The starting design was a nanobody against an HTH LytTR-type domain-containing protein from Enterococcus, possibly a single domain of it.

Target: MHINFTWVKEKAINEIDIFANPENEARLLHIEKQLQQEQELLAIDPKNNRSVKLSLNQILSFETLGHLVKVTLLDQKSYILQKRLKELTALESQNFYRINNSQILNLNCIQSFQLGEHARLEVHTQTASIYVVSRHYAKNIKEKLSCSNN

Starting design: QVQLVESGGGLVQAGGSLRLACIASGRTSSLGNMAWFRQAPGKEREFVAAIQNFTDNIYYGESVKGRFTISRDNAKNTVYLQMNRLKPEDTAVYFCAAADLWYRNVPSESIYDFWGQGTQVTVSS

The predicted pose of the binder on its target:
């Protein structure tokens, strides 16, 4: 199998186009599944203390909860992650960014925002939840919401 | 409390150009999105172009991409639509619209709280 990479700076970071002969469909579907498996987290269901695998695309936010992290999904269900927020910086590649001292937000879920007091941002998500981006993080969040193709 | 006034419409030959302006007045500093829509006789209102405040993202409808350019002059609280290589199918009333918030779903009419009266653009064949 000969594989060539073409780097297109205008392509969104979370988007990959694969151009191949249709006879490779089964192989590429297998590769896609492997890529999706790298985008999962192991968490704990607080109702029964059992381990649950969470897909990153279902996750809305992470929030400190004592020594642990509460994970909130798009369906509003919550789970426990035995990590600290600072251990989640790798998730920036999946568009999860710190928005204040206690929370990380999935920026793909933002529908709207307005300027708040003291240079903060008030962010409204697709689940109608509201999050506050503190002054320290506001510039970075606006930059991540900017398109590179103006 | 925000008012939008369009200008620059008129009659132009196919292949020609026009520049529309939308002047915003009132409480304009908090506006998130500003956009142009158009409505031809007997048709539904169509998204043309938008610019988002705070992130400076720009969007175009597919039928105008490459021919129209949206821009903003913050000092004048004015958004422009430069329309080049005009076609008879561009004939419509053009509306300026603005949203109170920055909204991701830019083409949706429902996010725009403020609308101008519209300016007629007629492109003759």
């Amino acid at each position: 199998m000969h594989i060539n990479f073409t780097w297109v700076k205008e392509k969104a970071i979370n988007e990959i186009d694969i151009f191949a002969n249709p006879e490779n469909e089964a192989r590429l579907l297998h590769i896609e599944k492997q890529l999706q498996q790298e985008q999962e987290l192991l968490a704990i269901d607080p109702k029964n203390n059992r381990s649950v695998k969470l897909s990153l695309n279902q996750i809305l936010s992470f929030e400190t909860l004592g020594h642990l992290v509460k994970v909130t999904l798009l369906d509003q269900k919550s789970y426990i992650l035995q990590k600290r927020l600072k251990e989640l910086t790798a998730l920036e590649s999946q568009n999860f960014y710190r928005i204040n001292n206690s929370q990380i937000l999935n920026l793909n879920c933002i529908q709207s925002f307005q300027l708040g007091e003291h240079a903060r941002l008030e962010v409204h998500t697709q689940t109608a939840s509201i999050y506050v981006v503190s002054r320290h993080y506001a510039k970075n969040i606006k930059e991540k919401l900017s398109c590179s193709n103006n | 409390q925000v008012q939008l006034v369009e200008s620059g419409g008129g009659l132009v030959q196919a292949g020609g150009s026009l520049r529309l302006a939308c002047i915003a007045s009132g409480r304009t500093s908090s506006l998130g999105n500003m956009a142009w829509f158009r409505q031809a006789p007997g048709k539904e209102r169509e998204f043309v172009a938008a610019i988002q405040n705070f992130t400076d993202n720009i969007y175009y409808g597919e039928s105008v991409k490459g021919r129209f350019t949206i821009s903003r002059d913050n000092a004048k609280n004015t958004v422009y639509l430069q329309m080049n290589r005009l076609k008879p199918e561009d004939t419509a009333v053009y509306f300026c619209a603005a949203a109170d918030l920055w909204y991701r779903n830019v083409p949706s009419e429902s996010i725009y709280d403020f609308w101008g009266q519209g300016t007629q653009v007629t492109v003759s064949s």

Numbering is sequential along each chain, with no antibody scheme. All structures and outcomes here are model predictions, untested by experiment.

In CDR3, binder L101, W102 and Y103 lay along a target strand, all touching S112. L101 also reached Q114, while W102 packed against F113 and helical L145 and paired its backbone with F113. Binder R104 rested on target Q111, paired backbones with it, and hydrogen-bonded to the main chain of L107 and I110.

In CDR2, binder F54 covered target F113 and L115, T55 sat against F113, L145 and S146, and N57 hydrogen-bonded to the main chain of L145 and C147.

## Round 1: T55->V and Y103->F

The change seemed to hurt predicted binding badly. Binder T55 had nestled against target F113, L145 and S146, and Y103 against S112, but the variant had no reliable pose. Each substitution removed a hydroxyl, and either loss could have mattered.

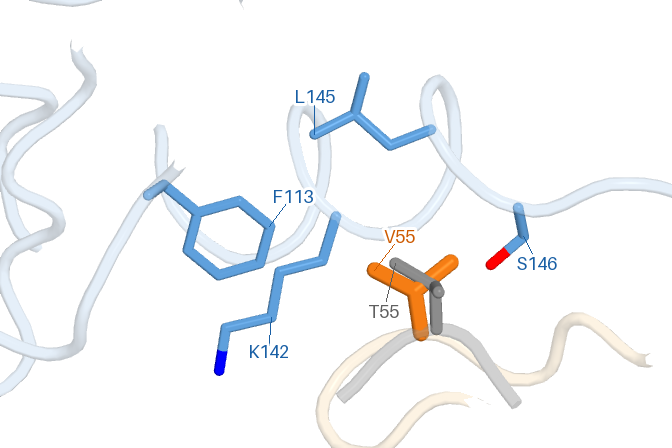
T55->V near target F113, L145 and S146, with the old side chain gray, the new one orange and target residues blue. Throughout, dashed lines are the polar contacts of just the one model drawn; the text counts only contacts that most of the models share.

## Round 2: Y59->D and R104->S

The predicted outcome was a large loss of binding, with no dependable placement. Binder Y59 in CDR2 had made no steady contact, whereas R104 had reached the backbone of target L107 and I110. Serine is probably too short for that, though the added charge at 59 may have contributed.

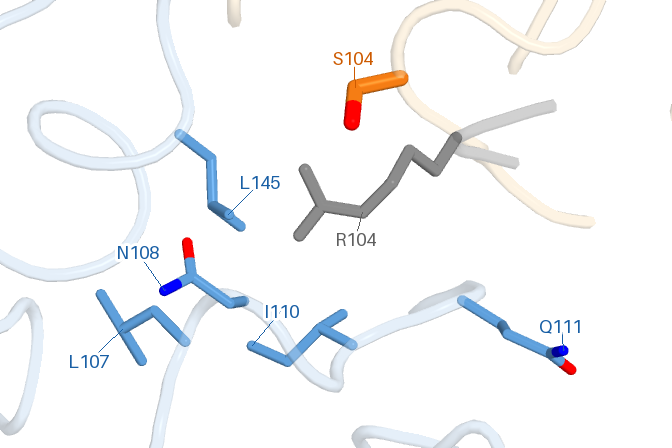
R104->S near target L107, I110 and Q111, overlaid on the earlier design's pose.

## Round 3: T55->P and R104->N

When evaluated, this pair hurt modelled binding severely and left the pose uncertain. Proline constrains the backbone, which binder T55 had used to hydrogen-bond to target S146. Asparagine lacks the reach and charge that had suited R104 to the target's main chain.

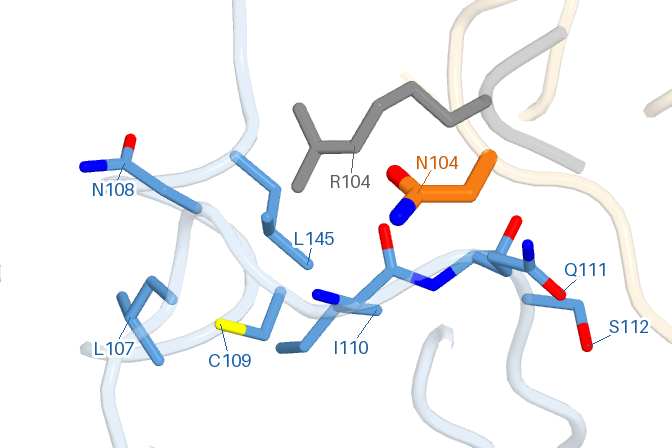
R104->N near target L107, I110 and Q111, overlaid on the earlier design's pose.

## Round 4: W102->Y and R104->W

Binding was expected to fall far below the best design so far, still the starting one. No convincing pose emerged. Tyrosine offers less surface than binder W102 had laid against target F113 and L145, and a rigid indole at 104 is a poor mimic of arginine's flexible hydrogen-bond donor.

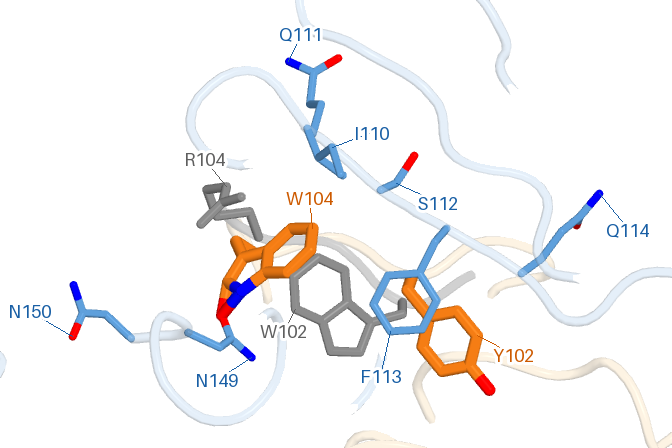
W102->Y and R104->W with target I110, Q111, S112 and F113.

## Round 5: D56->A and Y103->A

As a result of these substitutions, predicted affinity decreased. Binder position 56 in CDR2 had no steady contact before or after. A103 only grazed target Q111 and S112, where tyrosine had packed on S112, and binder T55 lost touch with target F113. Alanine was perhaps too small at 103.

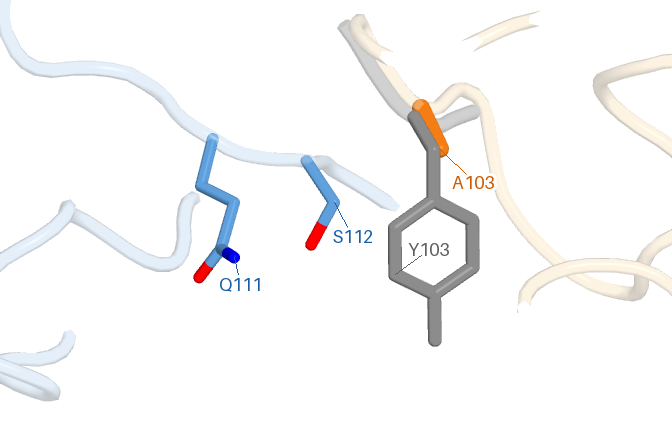
Y103->A beside target Q111 and S112.

## Round 6: D56->E and Y103->T

The effect on computed binding was about neutral, and the starting design was kept. Binder E56 made no steady contact, and T103 still packed on target S112, although R104 no longer packed on Q111. Position 103 apparently could manage without a ring, at least alongside E56.

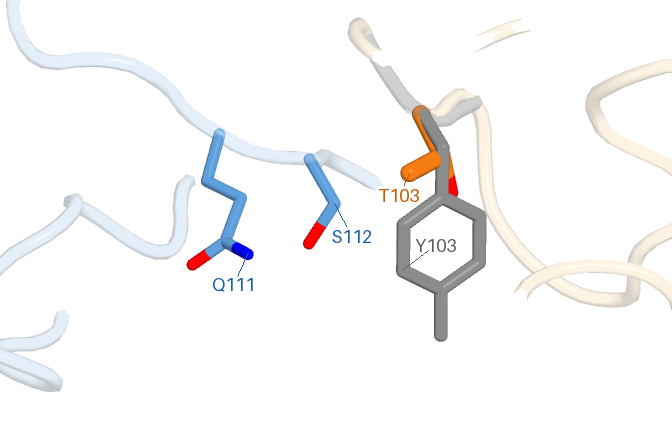
Y103->T beside target Q111 and S112.

## Round 7: F54->I and I58->L

This CDR2 change seemed to hurt predicted binding, and the pose became unreliable. Binder I58 had only brushed target N150, while F54 had covered F113 and L115. Replacing a flat ring with a branched chain on that hydrophobic patch was the likelier cause.

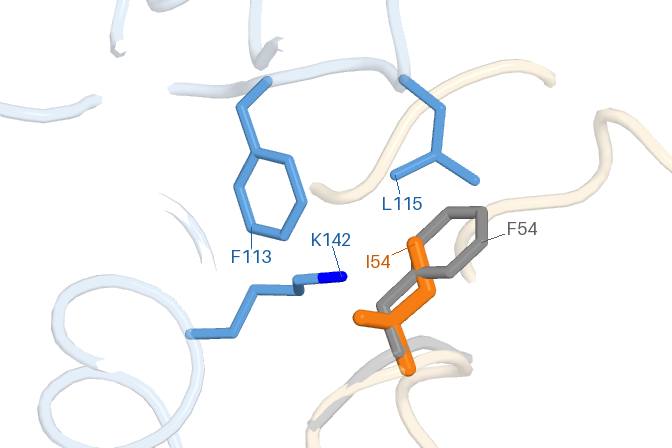
F54->I near target F113 and L115.

## Round 8: Y59->G and W102->N

The modelled outcome was a steep loss of binding, without a credible pose. Small, polar asparagine was unlikely to replace binder W102 against target F113 and L145. Y59 had lacked a steady contact, but glycine there could have loosened CDR2.

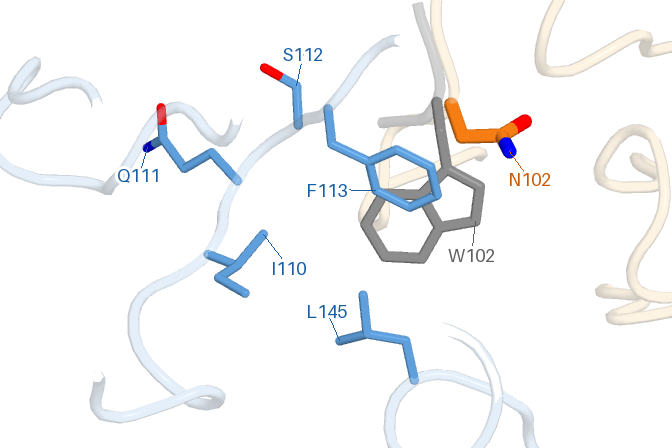
W102->N near target S112, F113 and L145, overlaid on the earlier design's pose.

## Round 9: I58->L and L101->Q

On evaluation, this pair helped predicted binding. Binder L101 had simply packed on target S112 and Q114, whereas Q101 hydrogen-bonded to both and packed on F113 and Q114. An amide plausibly suits these polar strand residues better than a hydrocarbon does. Position 58 still only brushed target N150, so the contacts pointed to Q101, though it was not tested alone. Both substitutions were carried forward.

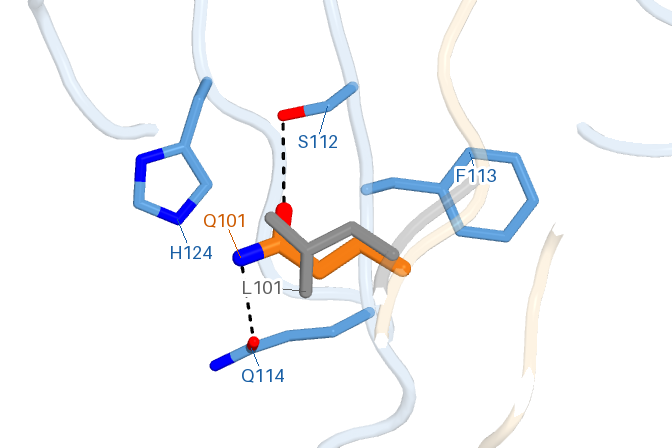
L101->Q beside target S112, F113 and Q114.

## Round 10: N57->I and R104->W

Binding was expected to drop far below the best design so far, now that of round 9, and no trustworthy pose was found. Isoleucine's side chain cannot make the hydrogen bond from binder N57 to the backbone of target L145. Tryptophan was also unlikely to bridge target L107 and I110 as R104 had.

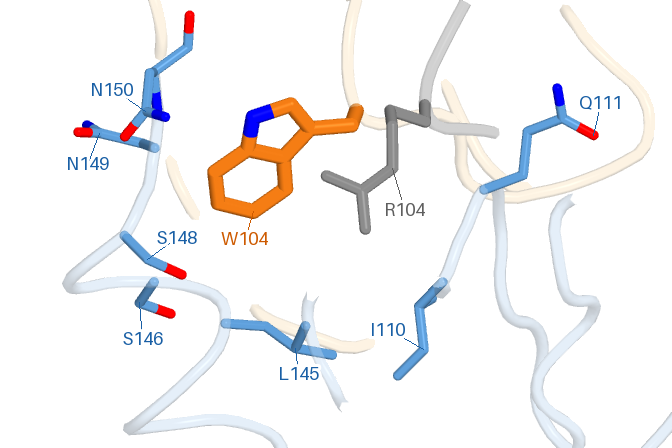
R104->W with target I110, Q111 and L145.

## Round 11: Y59->H and W102->Y

With these substitutions, predicted affinity decreased sharply and the placement was unresolved. In the round 9 design, binder Y59 packed on target N150, and W102 on S112, F113 and L145. Both rings became smaller, suggesting that aromatic character alone did not suffice in at least one position.

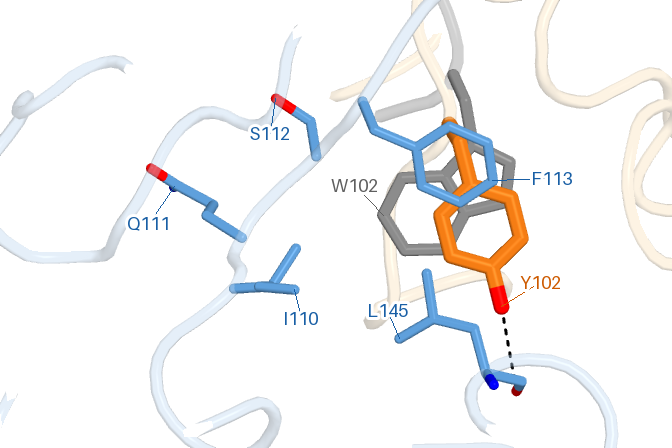
W102->Y near target S112, F113 and L145.

## Round 12: T55->M and W102->Y

The effect on modelled binding was strongly detrimental, leaving no dependable pose. Methionine may have crowded target L145 and S146, where compact binder T55 had fitted. W102->Y had now accompanied large losses with different partners, which cast suspicion on it without isolating it.

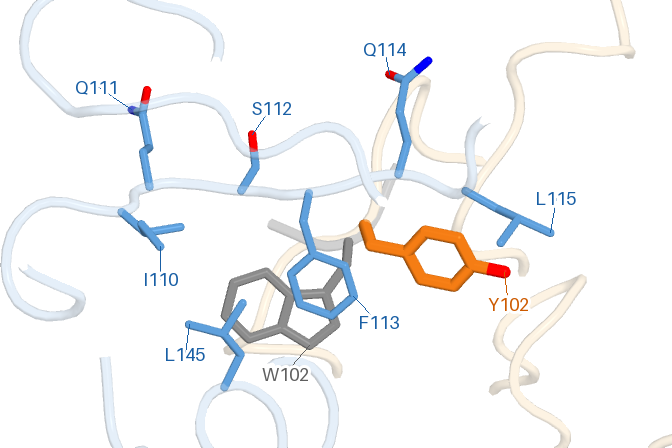
W102->Y with target F113, L115 and L145.

## Round 13: Y103->D and R104->Q

The change seemed to damage predicted binding heavily, and the binder could not be placed reliably. Aspartate introduced a negative charge where binder Y103 had touched target S112. Glutamine can donate hydrogen bonds, but is neutral and shorter than R104, so it may have missed the backbone of target L107 and I110.

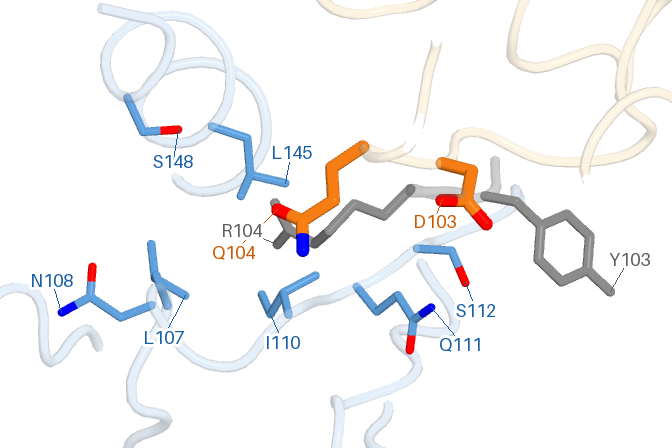
Y103->D and R104->Q near target L107, I110, Q111 and S112.

## Round 14: T55->P and L58->R

The computed outcome was a major loss of binding, with an uncertain pose. Proline may have distorted CDR2 where binder T55 met target L145 and S146. L58 had hardly touched target N150, so its contacts said little about arginine there.

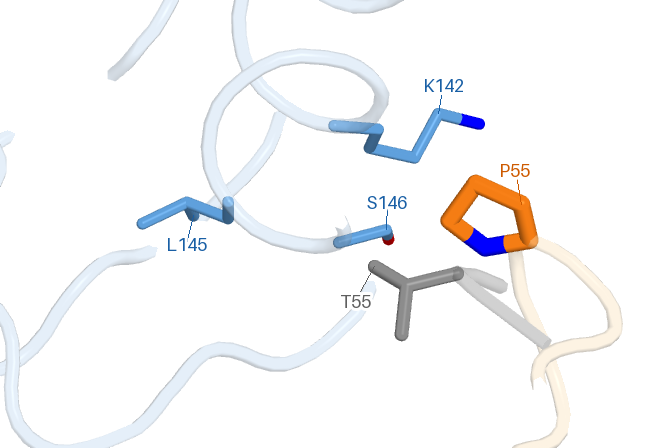
T55->P near target K142, L145 and S146.

## Round 15: Y103->L and R104->N

In the evaluation, this pair greatly hurt predicted binding and gave no convincing placement. Leucine could in principle have replaced binder Y103 against target S112. Shortening R104, which had bonded to the backbone of target L107 and I110, was the more plausible problem.

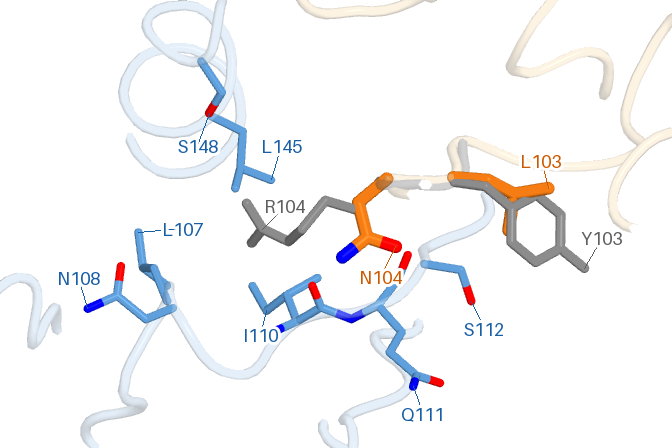
Y103->L and R104->N near target L107, I110 and S112, overlaid on the earlier design's pose.

## Round 16: F54->Y and L58->I

Binding was expected to increase over the best design so far. Binder Y54 kept the ring packing on target F113 and L115, and N57 gained packing on target C147. Position 58, back to its original isoleucine, went from grazing target N150 to no steady contact. Keeping the ring probably preserved the fit, but the contacts did not show which substitution brought the gain. Both were retained.

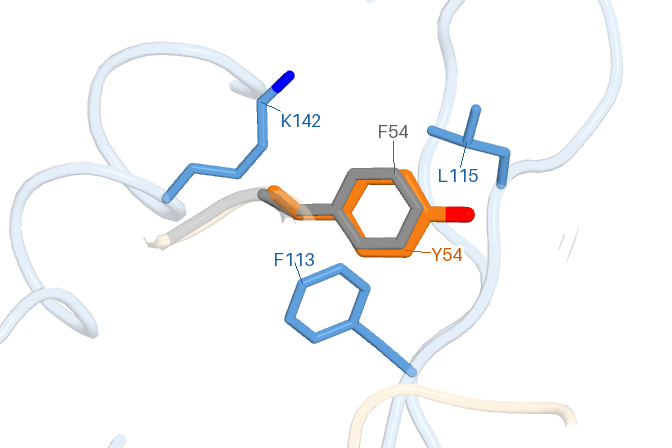
F54->Y near target F113, L115 and K142.

## The resulting design

The round 16 design was the best overall. It differed from the start only by F54->Y and L101->Q and was predicted to bind far better, with moderate confidence in its interface.

Final design: QVQLVESGGGLVQAGGSLRLACIASGRTSSLGNMAWFRQAPGKEREFVAAIQNYTDNIYYGESVKGRFTISRDNAKNTVYLQMNRLKPEDTAVYFCAAADQWYRNVPSESIYDFWGQGTQVTVSS

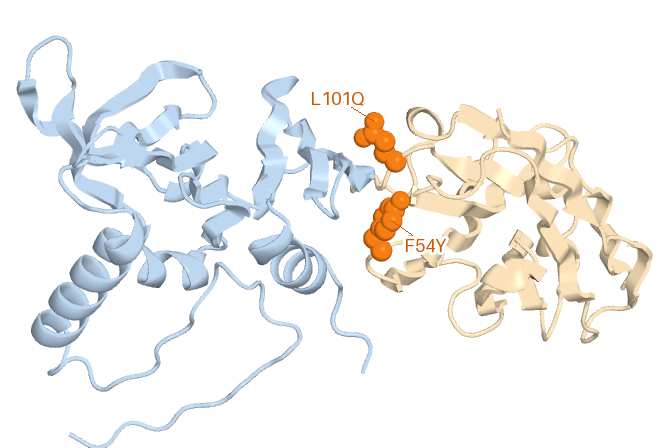
The final complex, with the target pale blue, the binder pale orange and the side chains that differ from the start as orange spheres.

## What the target wants

Substitutions always came in pairs, so preferences at single positions are inferences.

In CDR3, the predictions favored backbone pairing with target Q111 and F113, supported by particular side chains. These were a polar amide at binder 101 for target S112 and Q114, tryptophan at 102 for F113 and L145, and arginine at 104 for the main chain of L107 and I110. Every variant that replaced W102 or R104 fared far worse. At 103, tyrosine or threonine maintained packing on target S112, while alanine barely reached it.

In CDR2, they favored an aromatic ring at binder 54 over target F113 and L115, with tyrosine in the best design. They also favored compact threonine at 55 against L145 and S146, and asparagine at 57 to hydrogen-bond to the backbone of L145 and C147. Binder 56 and 58 contributed little direct contact, while Y59 was changed only in variants with large losses.

The predictions argued against shrinking W102, giving up the reach and charge of R104, putting valine, proline or methionine at 55, and putting isoleucine at 54 or 57.